How does the starting design sit on its target? The target is a bacterial holo-[acyl-carrier-protein] synthase, the enzyme that attaches the phosphopantetheine arm to acyl carrier protein. The binder is a minibinder: a short leading loop, a first helix, a connecting loop and a second helix.

Target sequence: MRIIGLGTDIVEISRIKAVLEKFSGRFHDRVYTEMELMLGESKSGHIAYYAGRWAAKEAAAKALGCGIGENCAFTDIEILNDDNGRPILTFSGAAAKFAESLNVSEVKLSISHENHYAVATVIICGEDN

Starting binder sequence: QYRDGMKFKNKEEIYEQIRKDFDELYSILKKMLEKNPYFNEKLLIKFIRKVLSEIYKPYLEKQ

The two are predicted to dock like this:
């Protein structure tokens, strides 16, 4: 296993709150996948959930080395949970193609938050030579 | 929640509201993104225009 990239992002939860409360459905649709939105509706404290996913998507795009853009849209990155509640990140669309071009085999993600901030760290790994 | 139920007298009021919303989104999102080494202002502007187009298209079509 080799590390292809590492990304970290921190976001002020009040900024996510401001955007989501004012521009709700149309903004949601441009950042979050349908499954992420469905999970978010069922969570208490849902602003922190969305802030964590924003940070995770920014961190993942940094780890890929391209940032959010034509090679990696927000909705090309999906963060759901496993049975233990651990966040699991997958790429689709342009981001999946870009990750394949880098020989990505595994993505590691951690999200943490407290009252004011959410932080995410993403490590992107490939297979050893 | 989506911003349904807005009322406008004419297209000028809609464009003024779009301008206000653009400025607000830009201010918030730029602060979230500007320290990112991959930040691209043109992409941010394009993203915001797409969001606002979807919000305000129904109101512009009624004029």
């Amino acid at each position: 296993m080799r590390i292809i990239g590492l990304g970290t992002d921190i976001v002020e939860i009040s900024r996510i709150k401001a955007v989501l409360e004012k521009f709700s459905g149309r903004f949601h649709d441009r950042v979050y996948t349908e499954m992420e939105l469905m999970l978010g509706e069922s969570k208490s404290g849902h602003i922190a959930y969305y802030a964590g996913r924003w940070a995770a998507k920014e961190a993942a795009a940094k780890a890929l080395g391209c940032g959010i853009g034509e090679n990696c849209a927000f909705t090309d990155i999906e963060i759901l949970n496993d049975d233990n509640g651990r966040p699991i990140l997958t790429f689709s669309g342009a981001a999946a193609k870009f990750a394949e071009s880098l020989n990505v085999s595994e993505v590691k993600l951690s999200i943490s938050h407290e009252n004011h901030y959410a932080v995410a760290t993403v490590i992107i790994c490939g297979e050893d030579n | 929640q989506y911003r349904d139920g807005m009322k406008f007298k004419n297209k000028e009021e809609i464009y003024e509201q779009i301008r206000k919303d653009f400025d607000e989104l830009y201010s918030i999102l730029k602060k979230m993104l500007e320290k990112n080494p991959y930040f691209n202002e043109k992409l941010l502007i394009k993203f915001i225009r797409k969001v606002l187009s979807e919000i305000y298209k129904p109101y512009l079509e009624k004029q």

The binder's first helix lies along target residues from Arg15 to Phe27 and reaches Trp54. At its centre, binder residues Leu25, Ile28, Leu29, Met32 and Leu33 form a greasy stripe. Binder Glu24 pairs its charge with target Lys22. In the connecting loop, Asn36 and Tyr38 meet target Glu58, Lys62 and the loop at Gly65 to Gly67. On the second helix, Phe47 sits among target Phe27, Arg30, Val31 and Phe74, while Glu54 forms a salt bridge with Arg30.

How firm is all this? Structures and binding effects alike are computed estimates, not measurements, and only experiments could confirm them.

## Round 1: P37K and I55L

What happens when P37K alters the connecting loop and I55L reshapes a side chain late in the second helix? Pro37 hardly meets target Lys62, while Ile55 rests on target Arg26.

The pair is predicted to bind far more weakly, so the starting design remains the best design so far. The model finds no trustworthy placement for either new residue. Losing proline's stiff ring may loosen the loop, but the two mutations are not separated.

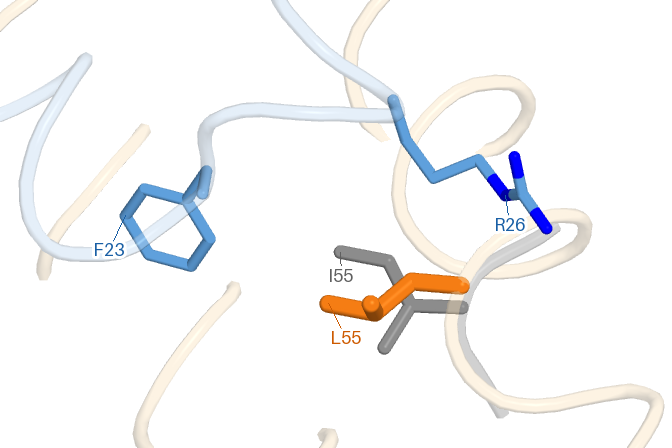
Close-up of I55L, with the old side chain in gray, the new one in orange and target residues Phe23 and Arg26 in blue. Dashes in these pictures mark polar contacts in a single prediction; a bond that most other predictions lack is treated as absent in the text.

## Round 2: E24D, L25E, L29H and F47T

Can the helices take more polar side chains? E24D shortens the acid paired with target Lys22. L25E replaces a leucine on Val19 and Phe23, L29H one on Phe27 and Trp54, and F47T the phenylalanine among Phe27, Arg30, Val31 and Phe74.

Predicted affinity falls steeply, and none of the four is kept. No reliable docked arrangement emerges. Swapping several greasy side chains for polar ones probably weakens the water-shedding centre, though the round cannot say which swap matters most.

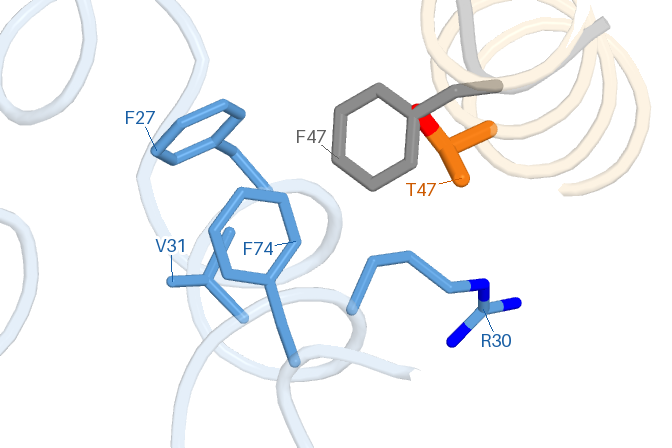
Close-up of F47T, laid onto the earlier design's pose, with target residues Phe27, Arg30, Val31 and Phe74.

## Round 3: P37Q and E54Y

Does an aromatic ring suit position 54? E54Y replaces a second-helix acid that lies on target Arg26 and forms a salt bridge with Arg30. P37Q changes the loop proline that scarcely reaches Lys62.

This combination is expected to hurt badly, and the best design so far stays unchanged. Again, the modelled complex is too uncertain to read contacts from. Tyr54 lacks the negative charge that attracts the arginines, a likely part of the cost, but P37Q may contribute too.

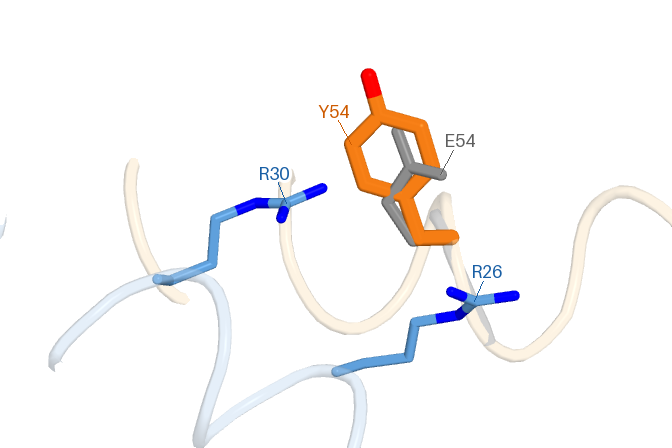
Close-up of E54Y, laid onto the earlier design's pose, with target residues Arg26 and Arg30.

## Round 4: R3E and F47I

Would a branched, non-aromatic side chain serve at position 47? F47I tests it in the pocket of Phe27, Arg30, Val31 and Phe74. Alongside it, R3E reverses the charge of a leading-loop residue lying on target Lys22.

The modelled interface deteriorates sharply, and both mutations are dropped. The new contacts cannot be read with confidence. Isoleucine is greasy but smaller than phenylalanine and has no ring, so poorer filling is plausible; the effect of R3E remains unknown.

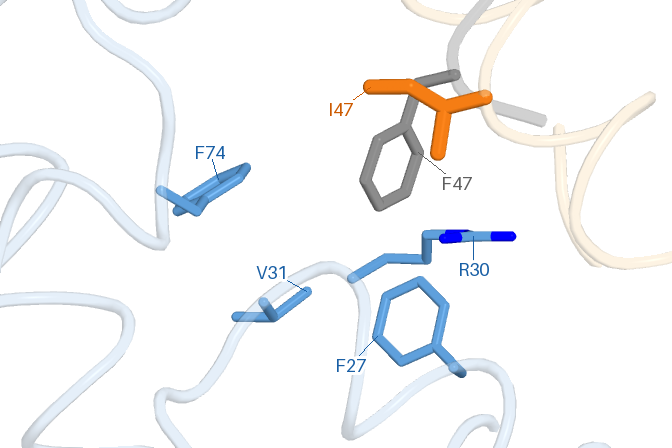
Close-up of F47I, with target residues Phe27, Arg30, Val31 and Phe74.

## Round 5: Y2N and L43Y

Can the start of the second helix do more? L43Y enlarges a side chain that only grazes target Ile68 and Gly69. Y2N changes a leading-loop residue whose backbone hydrogen-bonds to target Ser24.

Together they are predicted to bind more tightly, and both carry forward in the new best design so far. Tyr43 now lies over Ile68, Gly69 and Glu70, and binder Lys46 gains a salt bridge with Glu70. Asn2 keeps no lasting contact, and Tyr38 gives up its hydrogen bond to the backbone of Gly65. The larger aromatic side chain probably covers more of the target, though Y2N is not tested apart.

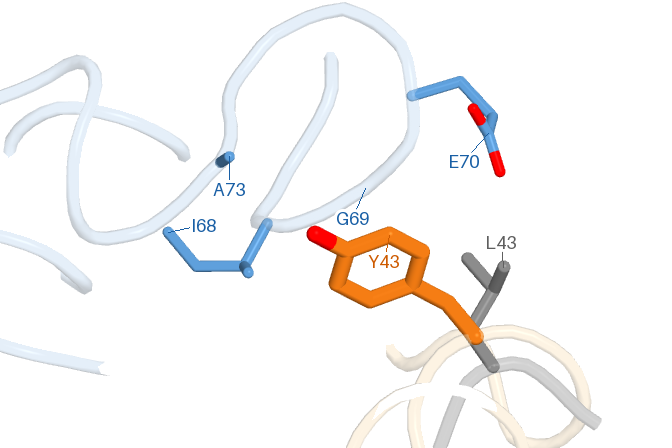
Close-up of L43Y, with target residues Ile68, Gly69, Glu70 and Ala73.

## Round 6: L29F, K31Y, L33F and Y43F

What if the interface becomes more aromatic? In the first helix, L29F acts on Phe27 and Trp54, K31Y on Arg15, and L33F on Trp54 and Glu58. On the second, Y43F removes the hydroxyl from the tyrosine over Ile68, Gly69 and Glu70.

Predicted affinity drops by a large margin; the previous sequence is retained. The first-helix replacements keep their neighbours, but Phe43 no longer touches Glu70. Elsewhere, Met32 leaves Ile16, and Asn36 loses both its hydrogen bond to Glu58 and its contact with Lys62. Bulkier rings may crowd the first helix and disturb its surroundings, but no single mutation can be blamed.

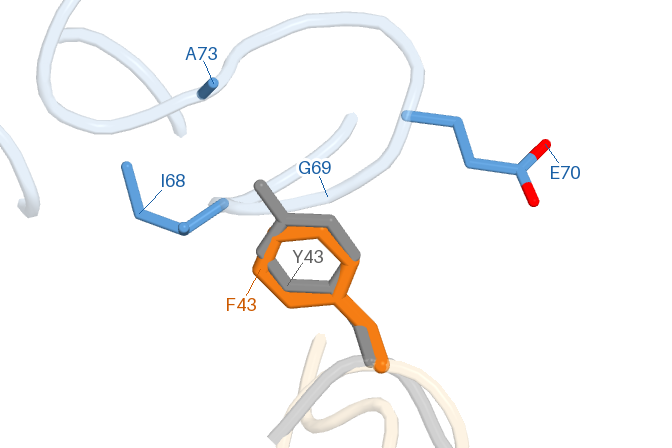
Close-up of Y43F, with target residues Ile68, Gly69, Glu70 and Ala73.

## Round 7: Y43E and L52Q

Can an acid replace Tyr43? Y43E tries this against Ile68, Gly69 and Glu70, while L52Q makes a second-helix residue at the edge of Phe23 more polar.

The pair is predicted to bind more weakly and is set aside. Glu43 gains a side-chain hydrogen bond to the backbone of Glu70, yet its negative charge now lies near that residue's own. Gln52 has no lasting contact, and Tyr38 withdraws from Lys62 and Gly67. Repulsion between the two acids is a reasonable partial explanation.

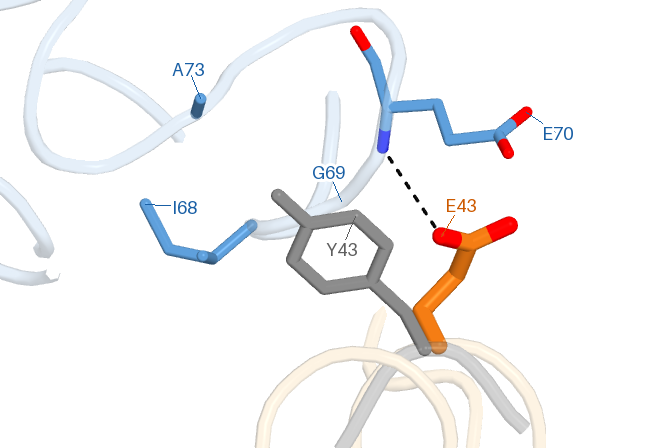
Close-up of Y43E, with target residues Ile68, Gly69, Glu70 and Ala73.

## Round 8: K50M and E54D

How should the second helix face target Arg30? K50M removes a positive charge lying against that arginine. E54D shortens the acid that touches Arg26 and pairs with Arg30.

The modelled interface improves, and both mutations join the best design so far. Met50 still covers Arg30; Asp54 keeps the salt bridge and adds a hydrogen bond from its backbone to Arg26. Removing like charge beside Arg30 probably helps, although the separate contributions are unknown.

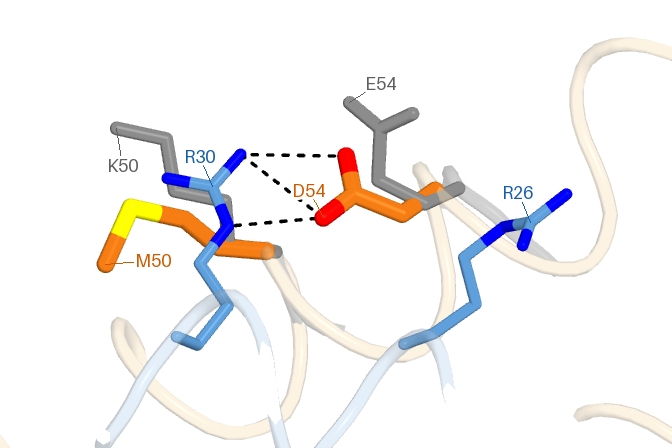
Close-up of E54D and K50M, with target residues Arg26 and Arg30.

## Round 9: Y38A and D54L

How much do Tyr38 and Asp54 matter? Y38A trims a loop side chain spread over Lys62, Gly65, Cys66 and Gly67. D54L replaces the acid bonded to Arg26 and paired with Arg30.

Together they are expected to hurt greatly, so neither is adopted. Ala38 reaches only Cys66. Leu54 still touches both arginines but cannot form a salt bridge. The interface probably loses both coverage and charge attraction, in shares this round cannot divide.

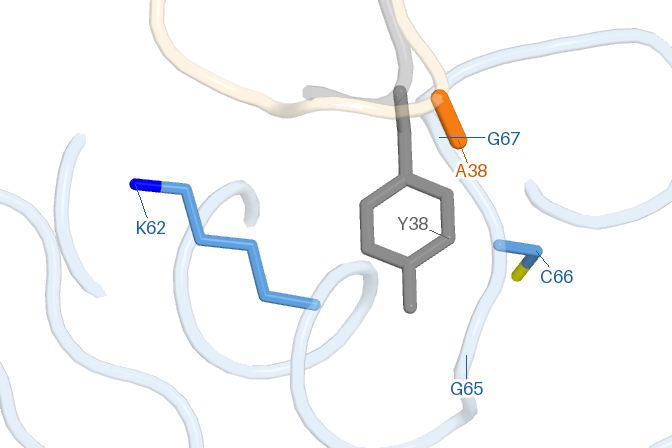
Close-up of Y38A, with target residues Lys62, Gly65, Cys66 and Gly67.

## Round 10: K31R and F47Y

Do two conservative swaps pass unnoticed? K31R keeps a positive charge on target Arg15. F47Y adds a hydroxyl to the ring held by Phe27, Arg30, Val31 and Phe74.

Predicted affinity falls far, and the best design so far keeps Lys31 and Phe47. Both newcomers touch the same neighbours as before, with Arg31 near the like-charged Arg15. Contacts alone therefore do not explain so large a drop. A polar hydroxyl in a mostly greasy pocket is one possible cost.

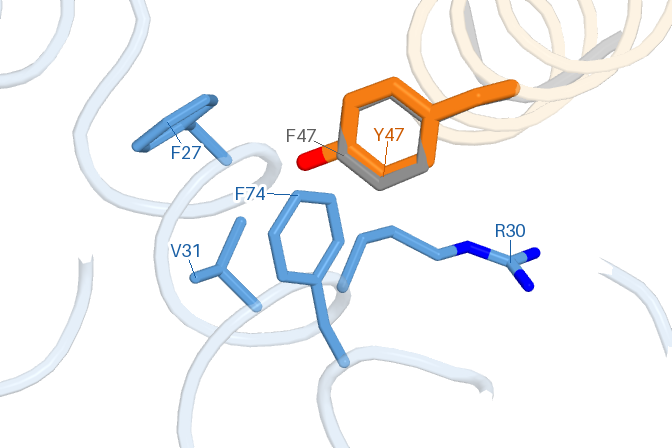
Close-up of F47Y, with target residues Phe27, Arg30, Val31 and Phe74.

## Round 11: D21E and I28E

Can a new salt bridge stand in for a greasy contact? I28E puts an acid in the middle of the first helix, where Ile28 covers Arg15 and Val19. D21E lengthens an acid resting on Phe23.

This version is predicted to bind more weakly and is not kept. Glu28 does pair with Arg15, while Glu21 stays on Phe23. Arg3 exchanges its packing against Lys22 for a hydrogen bond to that residue's backbone. Placing a charge where isoleucine meets Val19 may cost more than the new pairing returns.

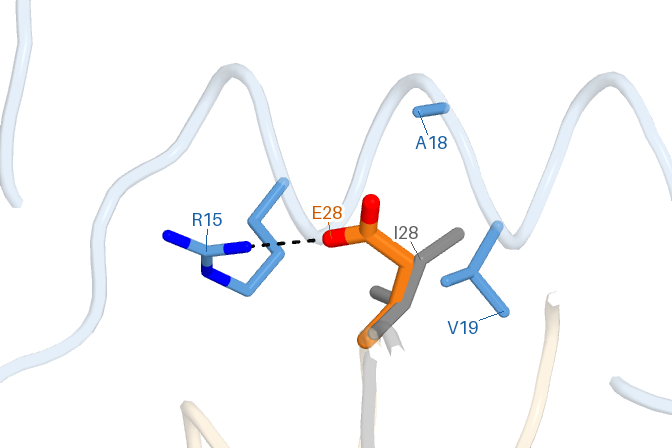
Close-up of I28E, with target residues Arg15, Ala18 and Val19.

## Round 12: M32F and Y38F

Could phenylalanine serve at both positions? M32F stiffens a first-helix side chain lying on Arg15, Ile16 and Trp54. Y38F strips the hydroxyl from the loop tyrosine over Lys62, Gly65, Cys66 and Gly67.

The modelled interface deteriorates, and both original residues stay. Phe32 adds Val11 to its neighbours, but Phe38 keeps only Gly65 and Cys66. Leu33 trades Trp54 for Ile68, and Asn36 loses its hydrogen bond to Glu58. Lys35 meanwhile gains a salt bridge with Asp9 and a hydrogen bond to the backbone of Ile10. Reduced coverage by residue 38 may outweigh these gains.

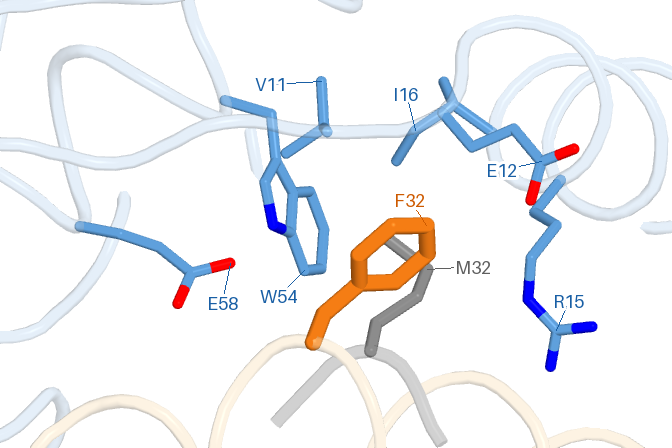
Close-up of M32F, with target residues Val11, Glu12, Arg15, Ile16, Trp54 and Glu58.

## Round 13: E24V, Y38T, K46H and M50S

What if the rim is changed in several places? E24V removes the acid paired with Lys22, and K46H the lysine paired with Glu70. Y38T shrinks the tyrosine over Lys62, Gly65, Cys66 and Gly67; M50S shrinks the methionine on Arg30.

The set is predicted to bind far more weakly, and nothing from it is carried forward. Val24 touches Lys22 and Phe23, Thr38 keeps only Cys66 and Gly67, His46 makes no steady contact, and Ser50 still meets Arg30. Arg3 leaves Lys22, while Lys35 bonds to Asp9 and the backbone of Ile10 but nears the like-charged Lys62. Losing the attraction between Glu24 and Lys22 is a plausible contributor among several.

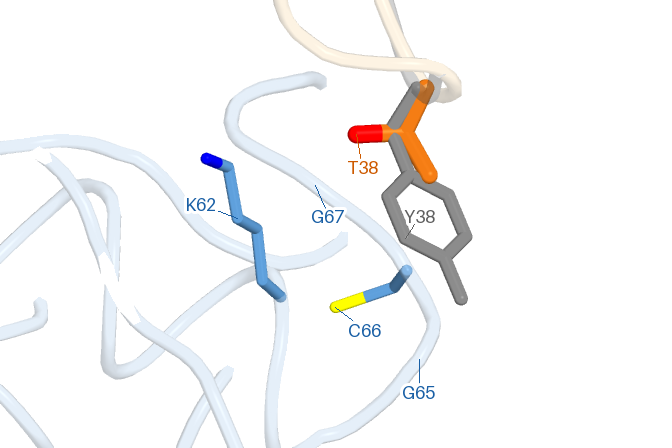
Close-up of Y38T, with target residues Lys62, Gly65, Cys66 and Gly67.

## Round 14: K31E and K46S

Can one salt bridge be traded for another? K31E reverses the charge facing Arg15 on the first helix. K46S removes the second-helix lysine paired with Glu70.

Predicted affinity is essentially unchanged, and the best design so far stays in place. Glu31 gains a salt bridge with Arg15, while Ser46 has no lasting contact. The gain and the loss may roughly cancel.

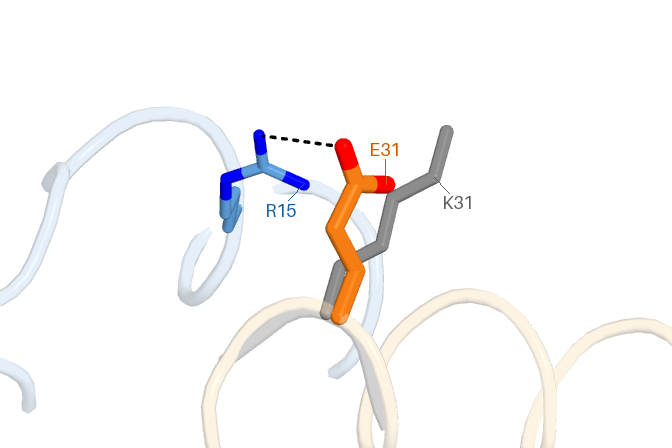
Close-up of K31E, with target residue Arg15.

## Round 15: D21P and E24I

How does the early first helix respond to a proline? D21P replaces the acid on Phe23, and E24I the acid that touches and pairs with Lys22.

The two are expected to hurt severely, so both acids remain. The model no longer gives a dependable placement. Proline tends to disrupt helices, which may matter here, though E24I also removes a useful charge.

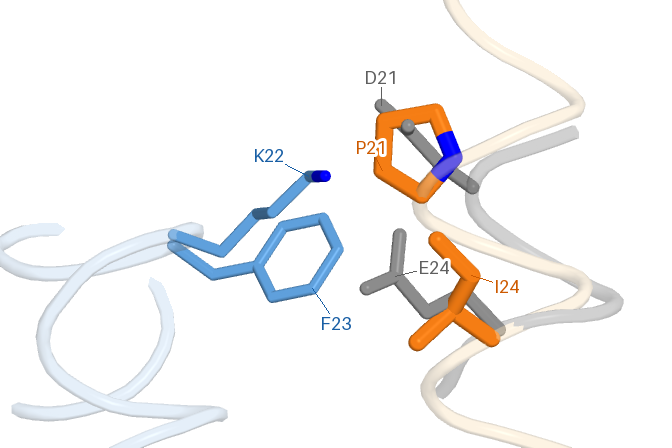
Close-up of E24I and D21P, laid onto the earlier design's pose, with target residues Lys22 and Phe23.

## Round 16: R3S and L25A

Are smaller side chains enough near Phe23? L25A trims a first-helix leucine that covers Val19 and Phe23. R3S shortens a leading-loop arginine resting on Phe23 and on the like-charged Lys22.

Predicted affinity falls, and neither mutation is retained. Ala25 keeps Phe23 but not Val19, and Ser3 has no steady contact. Asp21 gains a salt bridge with Lys22, Leu29 reaches Val19 and Leu52 meets Phe23, yet Tyr38 leaves Lys62 and Gly67. The smaller greasy surface at position 25 is a likely factor, not an isolated one.

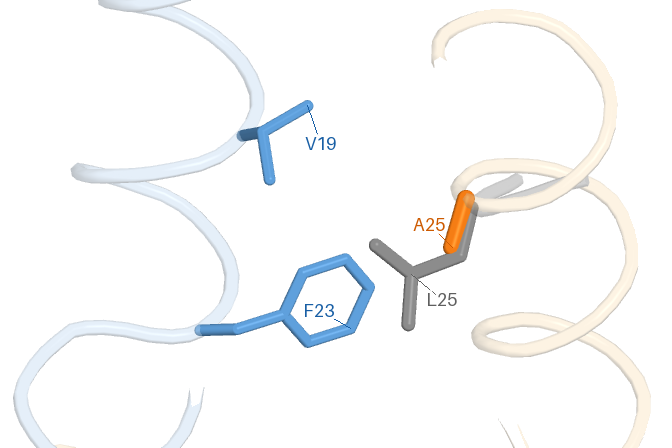
Close-up of L25A, with target residues Val19 and Phe23.

## Round 17: D4L, L33M, N36S and K57G

What does a flexible side chain do at position 33? L33M replaces the first-helix leucine on Trp54 and Glu58. N36S shortens the loop residue that hydrogen-bonds to Glu58 and touches Lys62. D4L, in the leading loop, and K57G, late in the second helix, alter residues without steady target contacts.

The set is predicted to bind more tightly, and all four mutations enter the new best design so far. Met33 now meets Trp54, Ile68 and Phe74. Ser36 scarcely reaches Lys62, Arg3 leaves Lys22, and positions 4 and 57 still make no steady contact. Methionine's flexible, greasy chain may suit these neighbours, but the other changes could also contribute.

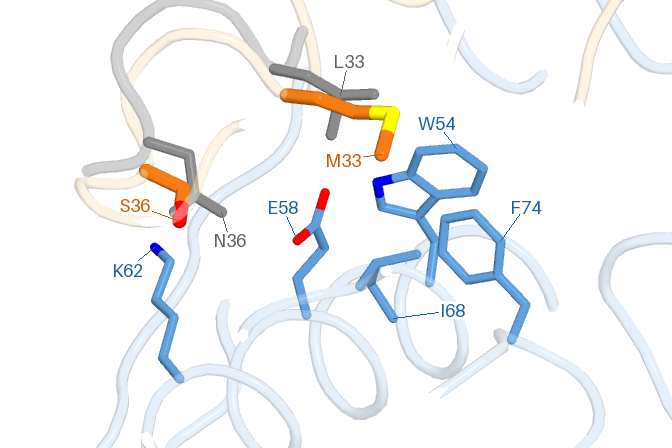
Close-up of L33M and N36S, with target residues Trp54, Glu58, Lys62, Ile68 and Phe74.

## Where does the design end up?

The version from the last round is the overall best, and it is predicted to bind far more tightly than the start. It carries Y2N, D4L, L33M, N36S, L43Y, K50M, E54D and K57G.

Final binder sequence: QNRLGMKFKNKEEIYEQIRKDFDELYSILKKMMEKSPYFNEKYLIKFIRMVLSDIYGPYLEKQ

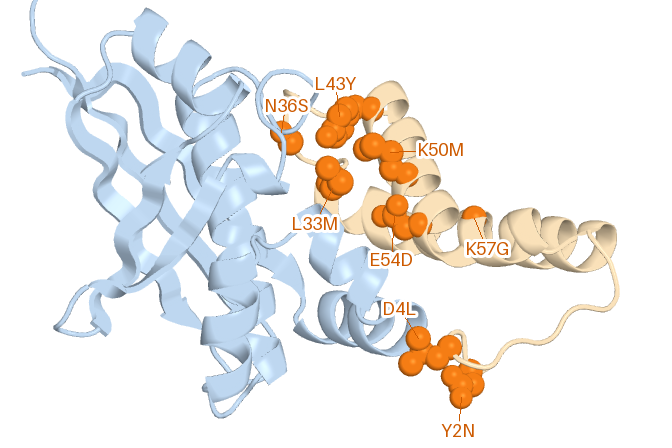
The whole final complex, with the target in pale blue, the binder in pale orange and the side chains that differ from the start as orange spheres.

## What does this target want from a binder?

Which positions carry the interface? The predictions favor a greasy first-helix stripe at Leu25, Ile28, Leu29, Met32 and Met33, set against Val19, Phe23, Phe27, Trp54 and their neighbours. Phe47 anchors the second helix: threonine, isoleucine and tyrosine all appear in far weaker combinations, which suggests a need for a ring that is both large and greasy. Tyr38 and Tyr43 cover the target's loop from Lys62 to Glu70, and their tested replacements all come in weaker sets.

Where does charge help? An acid at position 54 suits Arg26 and Arg30, and Asp54 is part of a favorable round. Glu24 suits Lys22. Next to Arg30, uncharged Met50 looks preferable to lysine. The salt bridge from Lys46 appears less essential, since its loss alongside K31E leaves the prediction level.

What is best avoided? The predictions caution against acids at positions 25, 28 and 43, proline within the first helix, and small side chains at 25 and 38. Keeping Pro37 also seems prudent. Nearly all these lessons come from mutations made together, so they are leads for single-change tests, not settled rules.